A tyrosine on a surface loop stood out in this site: in the starting model, a nanobody reached it with both CDR1 and CDR3. It belonged to the target, a type I restriction modification DNA specificity domain-containing protein from Pleurocapsa sp. CCALA 161. All structures here were computed, and every verdict on binding was a prediction drawn from a modeled interface, not a measurement.

Target sequence: MRLIDTDKLPIRWEVESLSELCVLNPKHDKNLSDDLDVSFIPMAAVDEKTGTISPDVECRKLGKVRKGYTHFADGDVIFAKITPCMENGKSAIAKNLCNGLACGSTEFYTLRSYGAISPQYLHSFLRQNSYIHNAAMNMTGVVGQRRVPKDFILSTRIPLPPLNEQKRIVTKIEALQTRSTAVKQELKAIKPLLNQFRQSVLAAAFRGDLTKDWREQNNGT

Starting nanobody: QVQLVESGGGVVQPGRSLRLSCAASGSRYAIFRMGWYRQAPGKQRELVASISVDVDTTNYADSVKGRFTISRDNSKNTMYLQMNSLKPEDTAVYYCYAMAVKRGVGEGGEPYMYWGQGTQVTVSS

A model of the two together, with the target as the first chain:
């Protein structure tokens, strides 16, 4: 089933499957030293609101975390495959990892671009509510342990402009998100002020201030 | 395969600068990280600096922080190491390296690590 109506895309845009653009769940080179420091990234270290990995994560020796965990590197897009983290949009672009490498939760999918799709453009696509909803509709497994299948991810089709256009699109998205965040902060600040105003009016009412003009003209009747 | 061509080594006096370059080529692999190791006579090869391809994050050995700068030219698939305030202990063979994945595997796969031939940097009077 196609998620994209290609008849409505700009003429020069291609539509590509994610399997052609990225490798899913790449592994670290077997020859890397067990003493190499890498980041260890649990699911809790991914902030779904910012789409970032916490800076507080510590390095671990690769030999201690190589087996039994997912592998990823700076530039990879990671995201949760399991409920409810997937539905909550837990995803990030990996950056500033210890020696540029990490191991982490087995519940991550990891996507590494072959170079035709930028991590920022890919990450923005995966964070669309429509994509997350469609992924959720395709989860399998028992209640409370439902996961997005690998084949759903690999068969995902994405509209793919040239890299310079991807960068322009991402820059526009980021500027709009910055403005949206600023507006939300201003709106949150308004609620206390409106409540203060409401309480001030009530206080004035029970001091008799709201009908003072009437009383002064009518001698307190 | 990925091919790496280094340039810019040489002999300089202490306190001077050199700029190393590493040009990468190859079509069947996608590079995701590049960097420099060095090996002084009688010593183990050590990481000097590295840079991610897609997000431009850098890593430096403590011994070179503040003196060396790694960078990439996005348009030329070329990495640079600017080495300022060079010291005799910086004398070594410098090796460019790249970490890459094979295109078209879909899922999994082991990345490949590629090395240049090395370029000599000598800092002496």
């Amino acid at each position: 089933m196609r998620l994209i109506d290609t008849d409505k895309l700009p003429i020069r845009w291609e539509v590509e499957s994610l399997s052609e653009l990225c490798v899913l769940n790449p592994k670290h080179d077997k020859n890397l030293s067990d003493d190499l420091d890498v980041s260890f990234i649990p699911m809790a270290a991914v902030d779904e609101k910012t789409g970032t990995i916490s800076p507080d994560v510590e390095c671990r020796k690769l030999g201690k975390v190589r087996k039994g965990y997912t592998h990823f590197a700076d530039g990879d897009v990671i995201f949760a495959k399991i409920t409810p983290c997937m539905e909550n949009g837990k995803s990030a672009i990996a950056k500033n990892l210890c020696n540029g490498l990490a191991c982490g939760s087995t519940e991550f999918y990891t996507l590494r671009s072959y170079g035709a799709i930028s991590p920022q453009y890919l990450h923005s696509f995966l964070r669309q509510n429509s994509y997350i909803h469609n992924a959720a509709m395709n989860m399998t497994g028992v209640v409370g342990q439902r996961r997005v299948p690998k084949d759903f991810i690999l068969s995902t089709r994405i509209p793919l402009p040239p890299l310079n256009e991807q960068k322009r699109i991402v820059t526009k998205i980021e500027a709009l998100q910055t403005r949206s965040t600023a507006v939300k902060q201003e709106l949150k600040a308004i609620k206390p002020l409106l409540n203060q105003f409401r309480q001030s009016v009530l206080a004035a009412a029970f001091r008799g201030d709201l009908t003072k003009d009437w009383r002064e003209q009518n001698n307190g009747t | 395969q990925v091919q790496l061509v280094e340039s810019g080594g040489g002999v300089v006096q202490p306190g001077r600068s050199l700029r190393l370059s590493c040009a990468a080529s190859g079509s069947r692999y996608a590079i995701f990280r590049m960097g420099w190791y060095r090996q002084a006579p009688g010593k183990q090869r050590e990481l000097v600096a590295s840079i991610s391809v897609d997000v431009d994050t850098t890593n430096y050995a403590d011994s070179v922080k503040g003196r060396f700068t790694i960078s990439r030219d996005n348009s030329k698939n070329t990495m640079y190491l600017q080495m300022n305030s060079l010291k005799p202990e910086d004398t070594a063979v410098y090796y460019c390296y790249a970490m890459a994945v094979k295109r078209g595997v879909g899922e999994g796969g082991e990345p490949y690590m590629y090395w240049g031939q090395g370029t000599q940097v000598t800092v002496s009077s």

With each chain numbered sequentially, not by an antibody scheme, that tyrosine was Y114. The binder's glycine-rich CDR3 ran past it and along target residues V23 to K30, while binder R33, V55 and T57 gathered around target D74. Each candidate was made from the working design, the best up to that point, and compared with it.

## Candidate 1: R33 and T57

R33->G + T57->V replaced two partners of target D74. R33 had formed a salt bridge with it, and T57 had hydrogen-bonded to it while resting against target K95 and N96. The candidate ranked far lower and had no reliable bound structure. Neither glycine nor valine offered a polar side chain, so the carboxylate was probably left poorly satisfied.

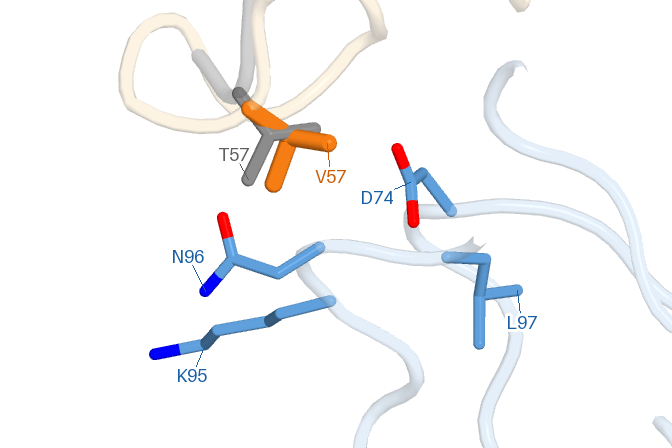
T57->V laid onto the earlier design's pose, with the old side chain gray, the new one orange, and target D74, K95, N96 and L97 blue. The close-ups each come from a single predicted structure, whose polar contacts are dashed; the text counts only contacts that most of the models share.

## Candidate 2: F32, G109 and M113

Before F32->D + G109->Q + M113->R, the phenylalanine lay against target A73 and R112, the glycine bonded backbone to backbone with target K27, and the methionine grazed target D29. The result was expected to be a much weaker binder, and it could not be placed with confidence. Lost aromatic packing or a less pliable CDR3 may have been responsible.

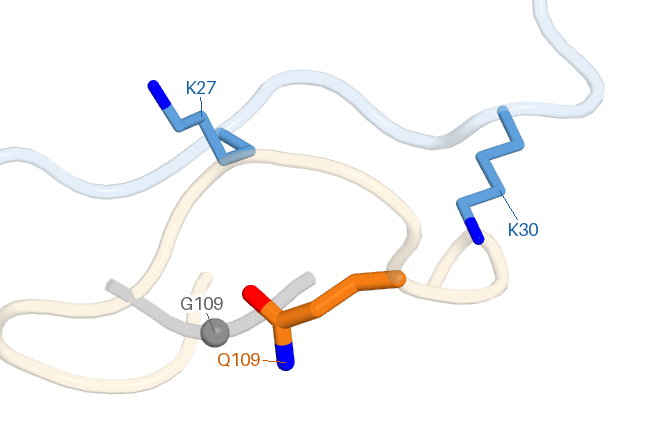
G109->Q laid onto the earlier design's pose, beside target K27 and K30.

## Candidate 3: R33 and N59

R33->S + N59->Y changed the arginine paired with target D74 and an asparagine hydrogen-bonded to target N99. This pair ranked far worse, leaving the binding geometry uncertain. A second setback on removing R33 suggested that its charge and reach mattered, although it was never replaced alone.

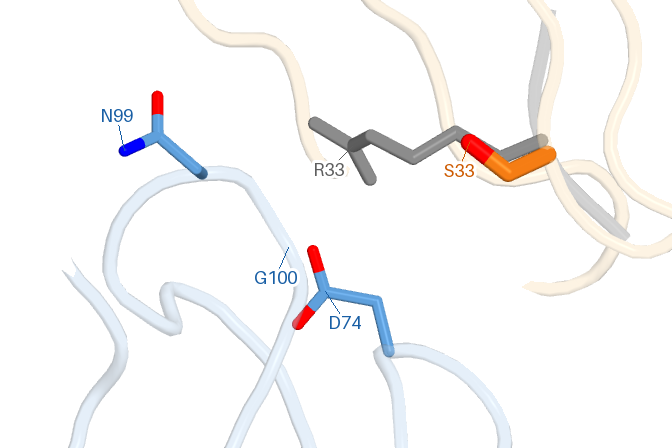
R33->S with target D74, N99 and G100.

## Candidate 4: D54, G104 and G109

In D54->I + G104->A + G109->A, the outgoing aspartate had touched target P119, and the glycine backbones had hydrogen-bonded to target Y114 and K27, respectively. The candidate ranked much lower, and no trustworthy complex emerged. Glycine permits turns that even alanine resists, so the added methyl groups may have distorted CDR3, though the isoleucine could also have contributed.

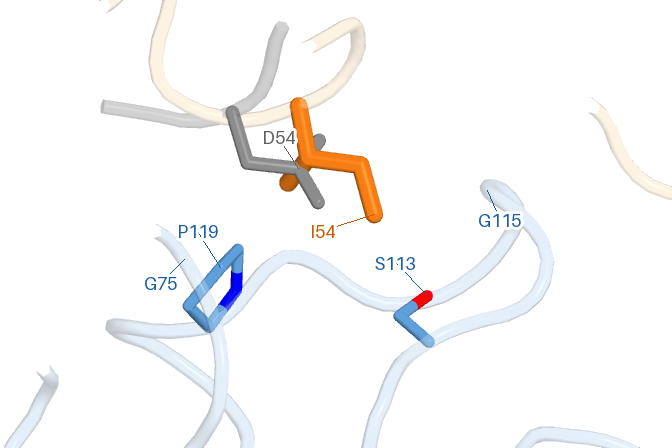
D54->I with target G75, S113, G115 and P119.

## Candidate 5: A30, D54 and V55

A30->S + D54->F + V55->I altered residues that lay, in turn, against target Y114, against P119, and against D74, G75 and K95. The combination was expected to be a stronger binder and became the working design.

Binder S30 kept the contact with target Y114 and added a hydrogen bond to its backbone. F54 spread across target S113, G115 and P119, while I55 kept the valine's partners. Elsewhere, the backbone of binder M113 gained a hydrogen bond to target D29. An aromatic ring plausibly suited the glycine and proline surface better than a carboxylate did, but the credit belonged to the set.

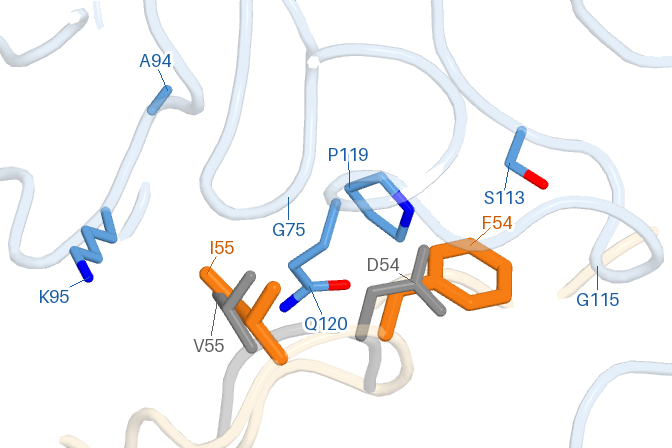
V55->I and D54->F with target G75, A94, K95, S113, G115, P119 and Q120.

## Candidate 6: M99 and E107

M99->R + E107->D exchanged a methionine that brushed target L32 and L101, and a glutamate that lay along target L24 and formed a salt bridge with K150. It ranked far below the new working design, with no dependable pose. Aspartate may have been too short to reach the lysine, and arginine may have brought an unwelcome charge near the leucines.

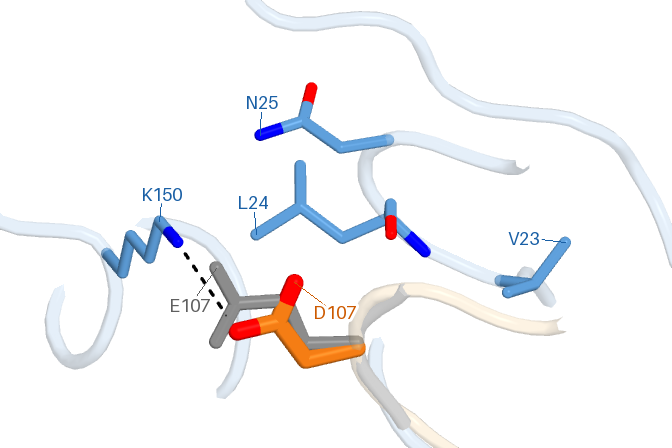
E107->D with target V23, L24, N25 and K150.

## Candidate 7: S52 and P111

S52->M + P111->Y involved a serine in slight contact with target D74 and a proline seated on target K27, H28 and D29. A much weaker binder was expected, and its placement was unresolved. Both new side chains were considerably larger, making crowding at either site a reasonable guess.

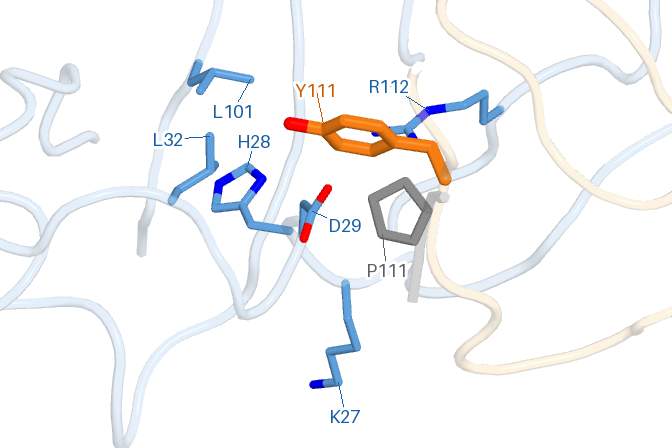
P111->Y with target K27, H28, D29, L32, L101 and R112.

## Candidate 8: I55, T57 and G104

Next came I55->S + T57->H + G104->I. The isoleucine had covered target D74, G75 and K95, the threonine had hydrogen-bonded to D74, and the glycine backbone had bonded to target Y114. The candidate ranked far worse and gave no credible contacts to inspect. Possible causes included reduced packing from serine, a bulky ring beside D74, and a branched residue in the CDR3 turn.

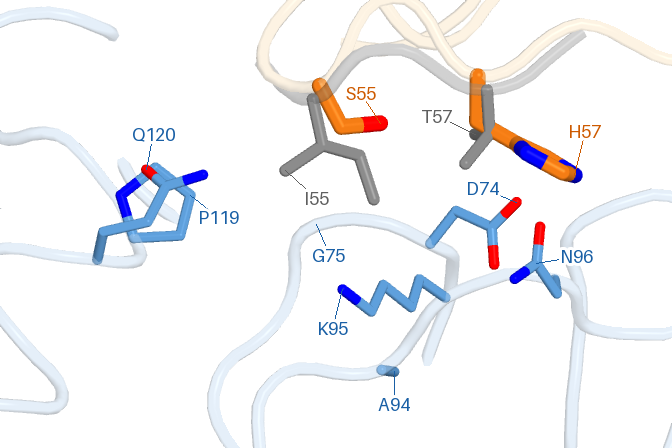
I55->S and T57->H laid onto the earlier design's pose, near target D74, G75, K95, N96 and P119.

## Candidate 9: T57, V101 and E110

T57->N + V101->Q + E110->T replaced the threonine bonded to target D74, a valine against target V23 and Y114, and a glutamate against target K30. The ranking was essentially unchanged, and the working design was retained.

Binder N57 touched target D74, K95 and N96, hydrogen-bonding to N96 instead. Q101 stayed on target V23 and bonded to R112, T110 leaned on target D29, and binder M99 settled against target L101. The new interactions apparently balanced those given up.

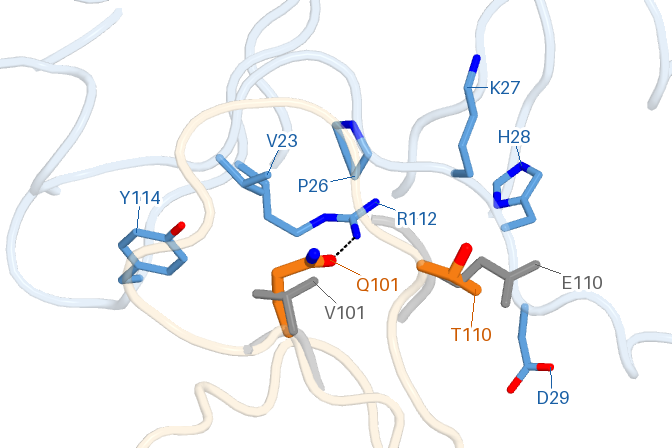
V101->Q and E110->T with target V23, P26, K27, H28, D29, R112 and Y114.

## Candidate 10: R103 and G109

In R103->L + G109->D, the arginine had rested on target Y114 and hydrogen-bonded to its backbone, while the glycine had paired with the backbone of target K27. This candidate ranked lower.

Binder L103 still touched Y114 but lacked the hydrogen bond. D109 preserved the bond to K27, and the backbone of binder G106 gained one to Y114. The cost may have come from the missing arginine bond or from strain on replacing glycine.

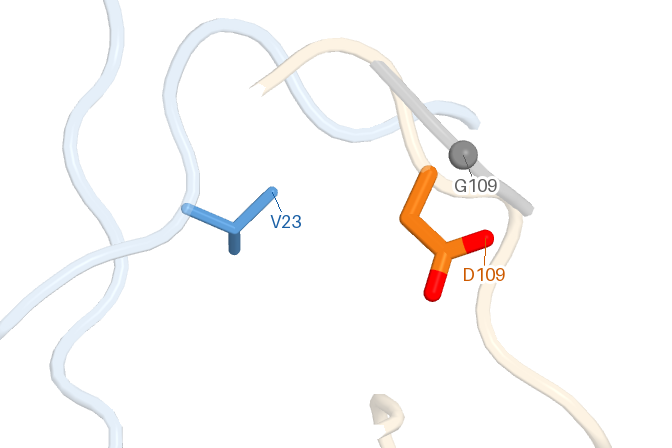
G109->D with target V23.

## Candidate 11: V101 and P111

V101->I + P111->T changed the valine touching target V23 and Y114 and the proline lying across target K27, H28 and D29. The pair ranked higher, and both replacements were carried forward.

Binder I101 now contacted target V23 and P26. T111 paired backbone to backbone with target K27, and its side chain hydrogen-bonded to the main chain of K27 and D29. Binder I55 also reached target P119, and binder M99 met target L101. Unlike proline, threonine offered an amide hydrogen and a hydroxyl, which likely suited this exposed backbone, though its share of the gain was not isolated.

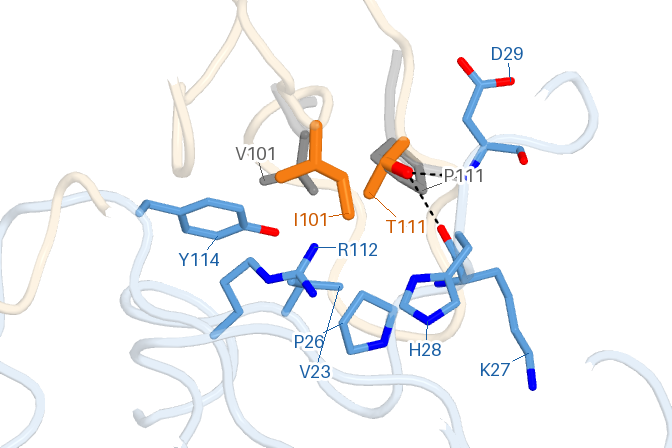
P111->T and V101->I with target V23, P26, K27, H28, D29, R112 and Y114.

## Candidate 12: S30 and Y112

S30->I + Y112->K replaced the serine that touched and hydrogen-bonded to target Y114, and a binder tyrosine that only skimmed target D29. The candidate ranked about level with the working design and was not adopted.

Binder I30 kept only the packing, and K112 remained peripheral. Binder R103 lost its bond to Y114, while E110 traded a salt bridge with target K30 for a bond to that residue's backbone and approached the like charge of D29. The contacts did not explain why these losses cost so little.

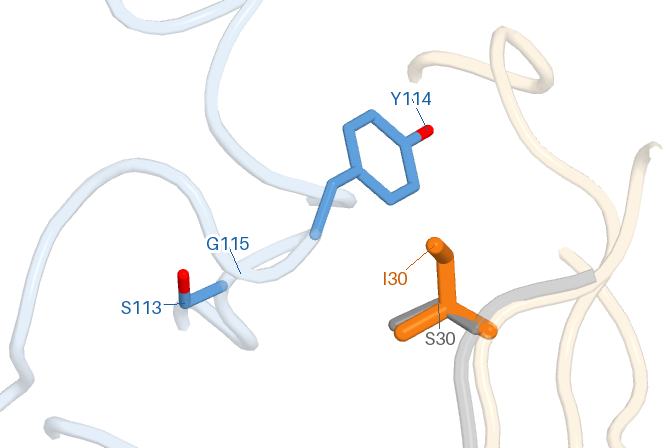
S30->I with target S113, Y114 and G115.

## Candidate 13: I55, M99 and T111

I55->V + M99->T + T111->S shortened three side chains. They had, respectively, covered target D74, G75, K95 and P119, touched target L101, and bonded to the backbone of target K27 and D29. The trimmed nanobody was expected to be a weaker binder.

Binder V55 no longer reached P119, and T99 had no lasting contact. S111 kept its bonds to K27 and lost the one to D29, while touching target H28 and bonding to R112. Binder T57 and N59 gained packing on target N96 and N99, but target D74 lost its salt bridge with binder R33 and its hydrogen bond with S52. Thinner packing and a looser hold on D74 probably outweighed the gains.

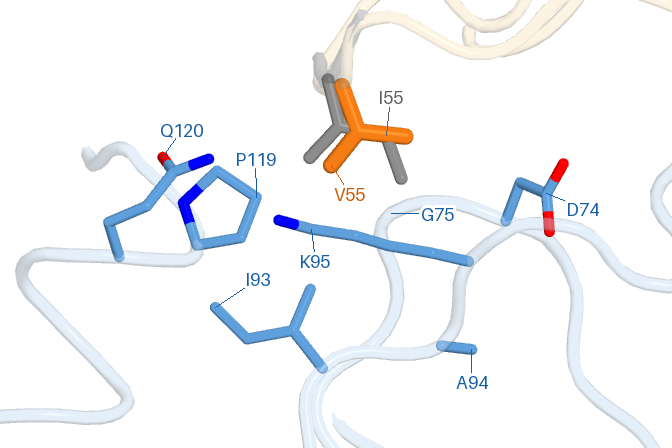
I55->V with target D74, G75, I93, A94, K95, P119 and Q120.

## Candidate 14: G106 and T111

G106->W + T111->N replaced a glycine paired with the backbone of target L24 and the threonine bonded to target K27 and D29. It ranked worse than the working design.

Binder W106 kept the L24 bond and added contacts with target S19 and L154. N111 remained bonded to K27, lay along K27 to D29 and bonded to target R112, but lost the D29 hydrogen bond. Binder I101 left target P26, G104 lost its bond to target Y114, and E110 again exchanged its salt bridge with target K30 for a backbone bond, close to D29. Accommodating the larger residues may have shifted the whole loop.

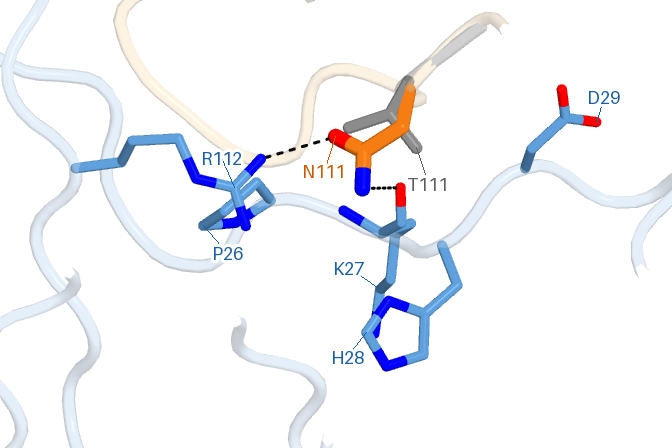
T111->N with target P26, K27, H28, D29 and R112.

## The resulting design and the site's preferences

Candidate 11 was the best overall. Carrying A30->S + D54->F + V55->I + V101->I + P111->T, it ranked far higher than the starting nanobody, and its interface was predicted with confidence.

Final sequence: QVQLVESGGGVVQPGRSLRLSCAASGSRYSIFRMGWYRQAPGKQRELVASISVFIDTTNYADSVKGRFTISRDNSKNTMYLQMNSLKPEDTAVYYCYAMAIKRGVGEGGETYMYWGQGTQVTVSS

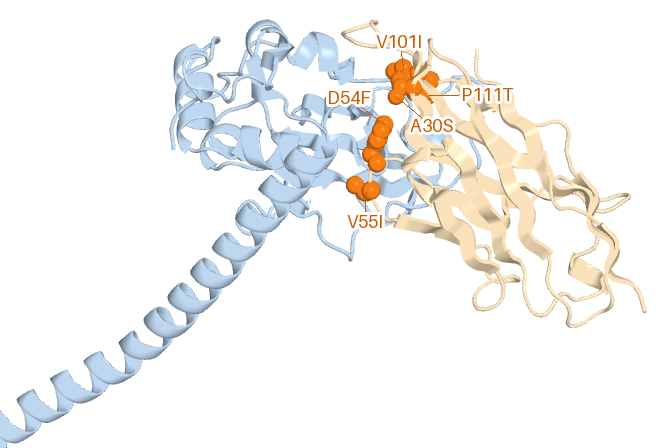
The final complex, with the target pale blue, the binder pale orange, and side chains that differ from the start as orange spheres.

Because replacements always came in groups, preferences at single positions remained inferences. Around target D74, the predictions favored a positive partner, binder R33, supported by small polar residues at 52 and 57. Beside it, they favored substantial nonpolar side chains, binder F54 and I55, over target G75, G115 and P119. Target Y114 was held by binder R103 and the backbone of G104 and V105, while binder position 30 accepted serine or isoleucine.

Along target V23 to K30, the preferred CDR3 combined hydrophobic I101, the hydrogen-bonding T111, and glycines at 106, 108 and 109 that paired with the target's backbone. Binder M99 covered target L101, and binder E107 and E110 reached target K150 and K30.

The predictions disfavored sets of replacements that removed binder R33, put a charge at 32 or 99, shortened 55 or 107, placed bulky residues at 52 or 111, or gave side chains to the glycines at 104, 106 and 109.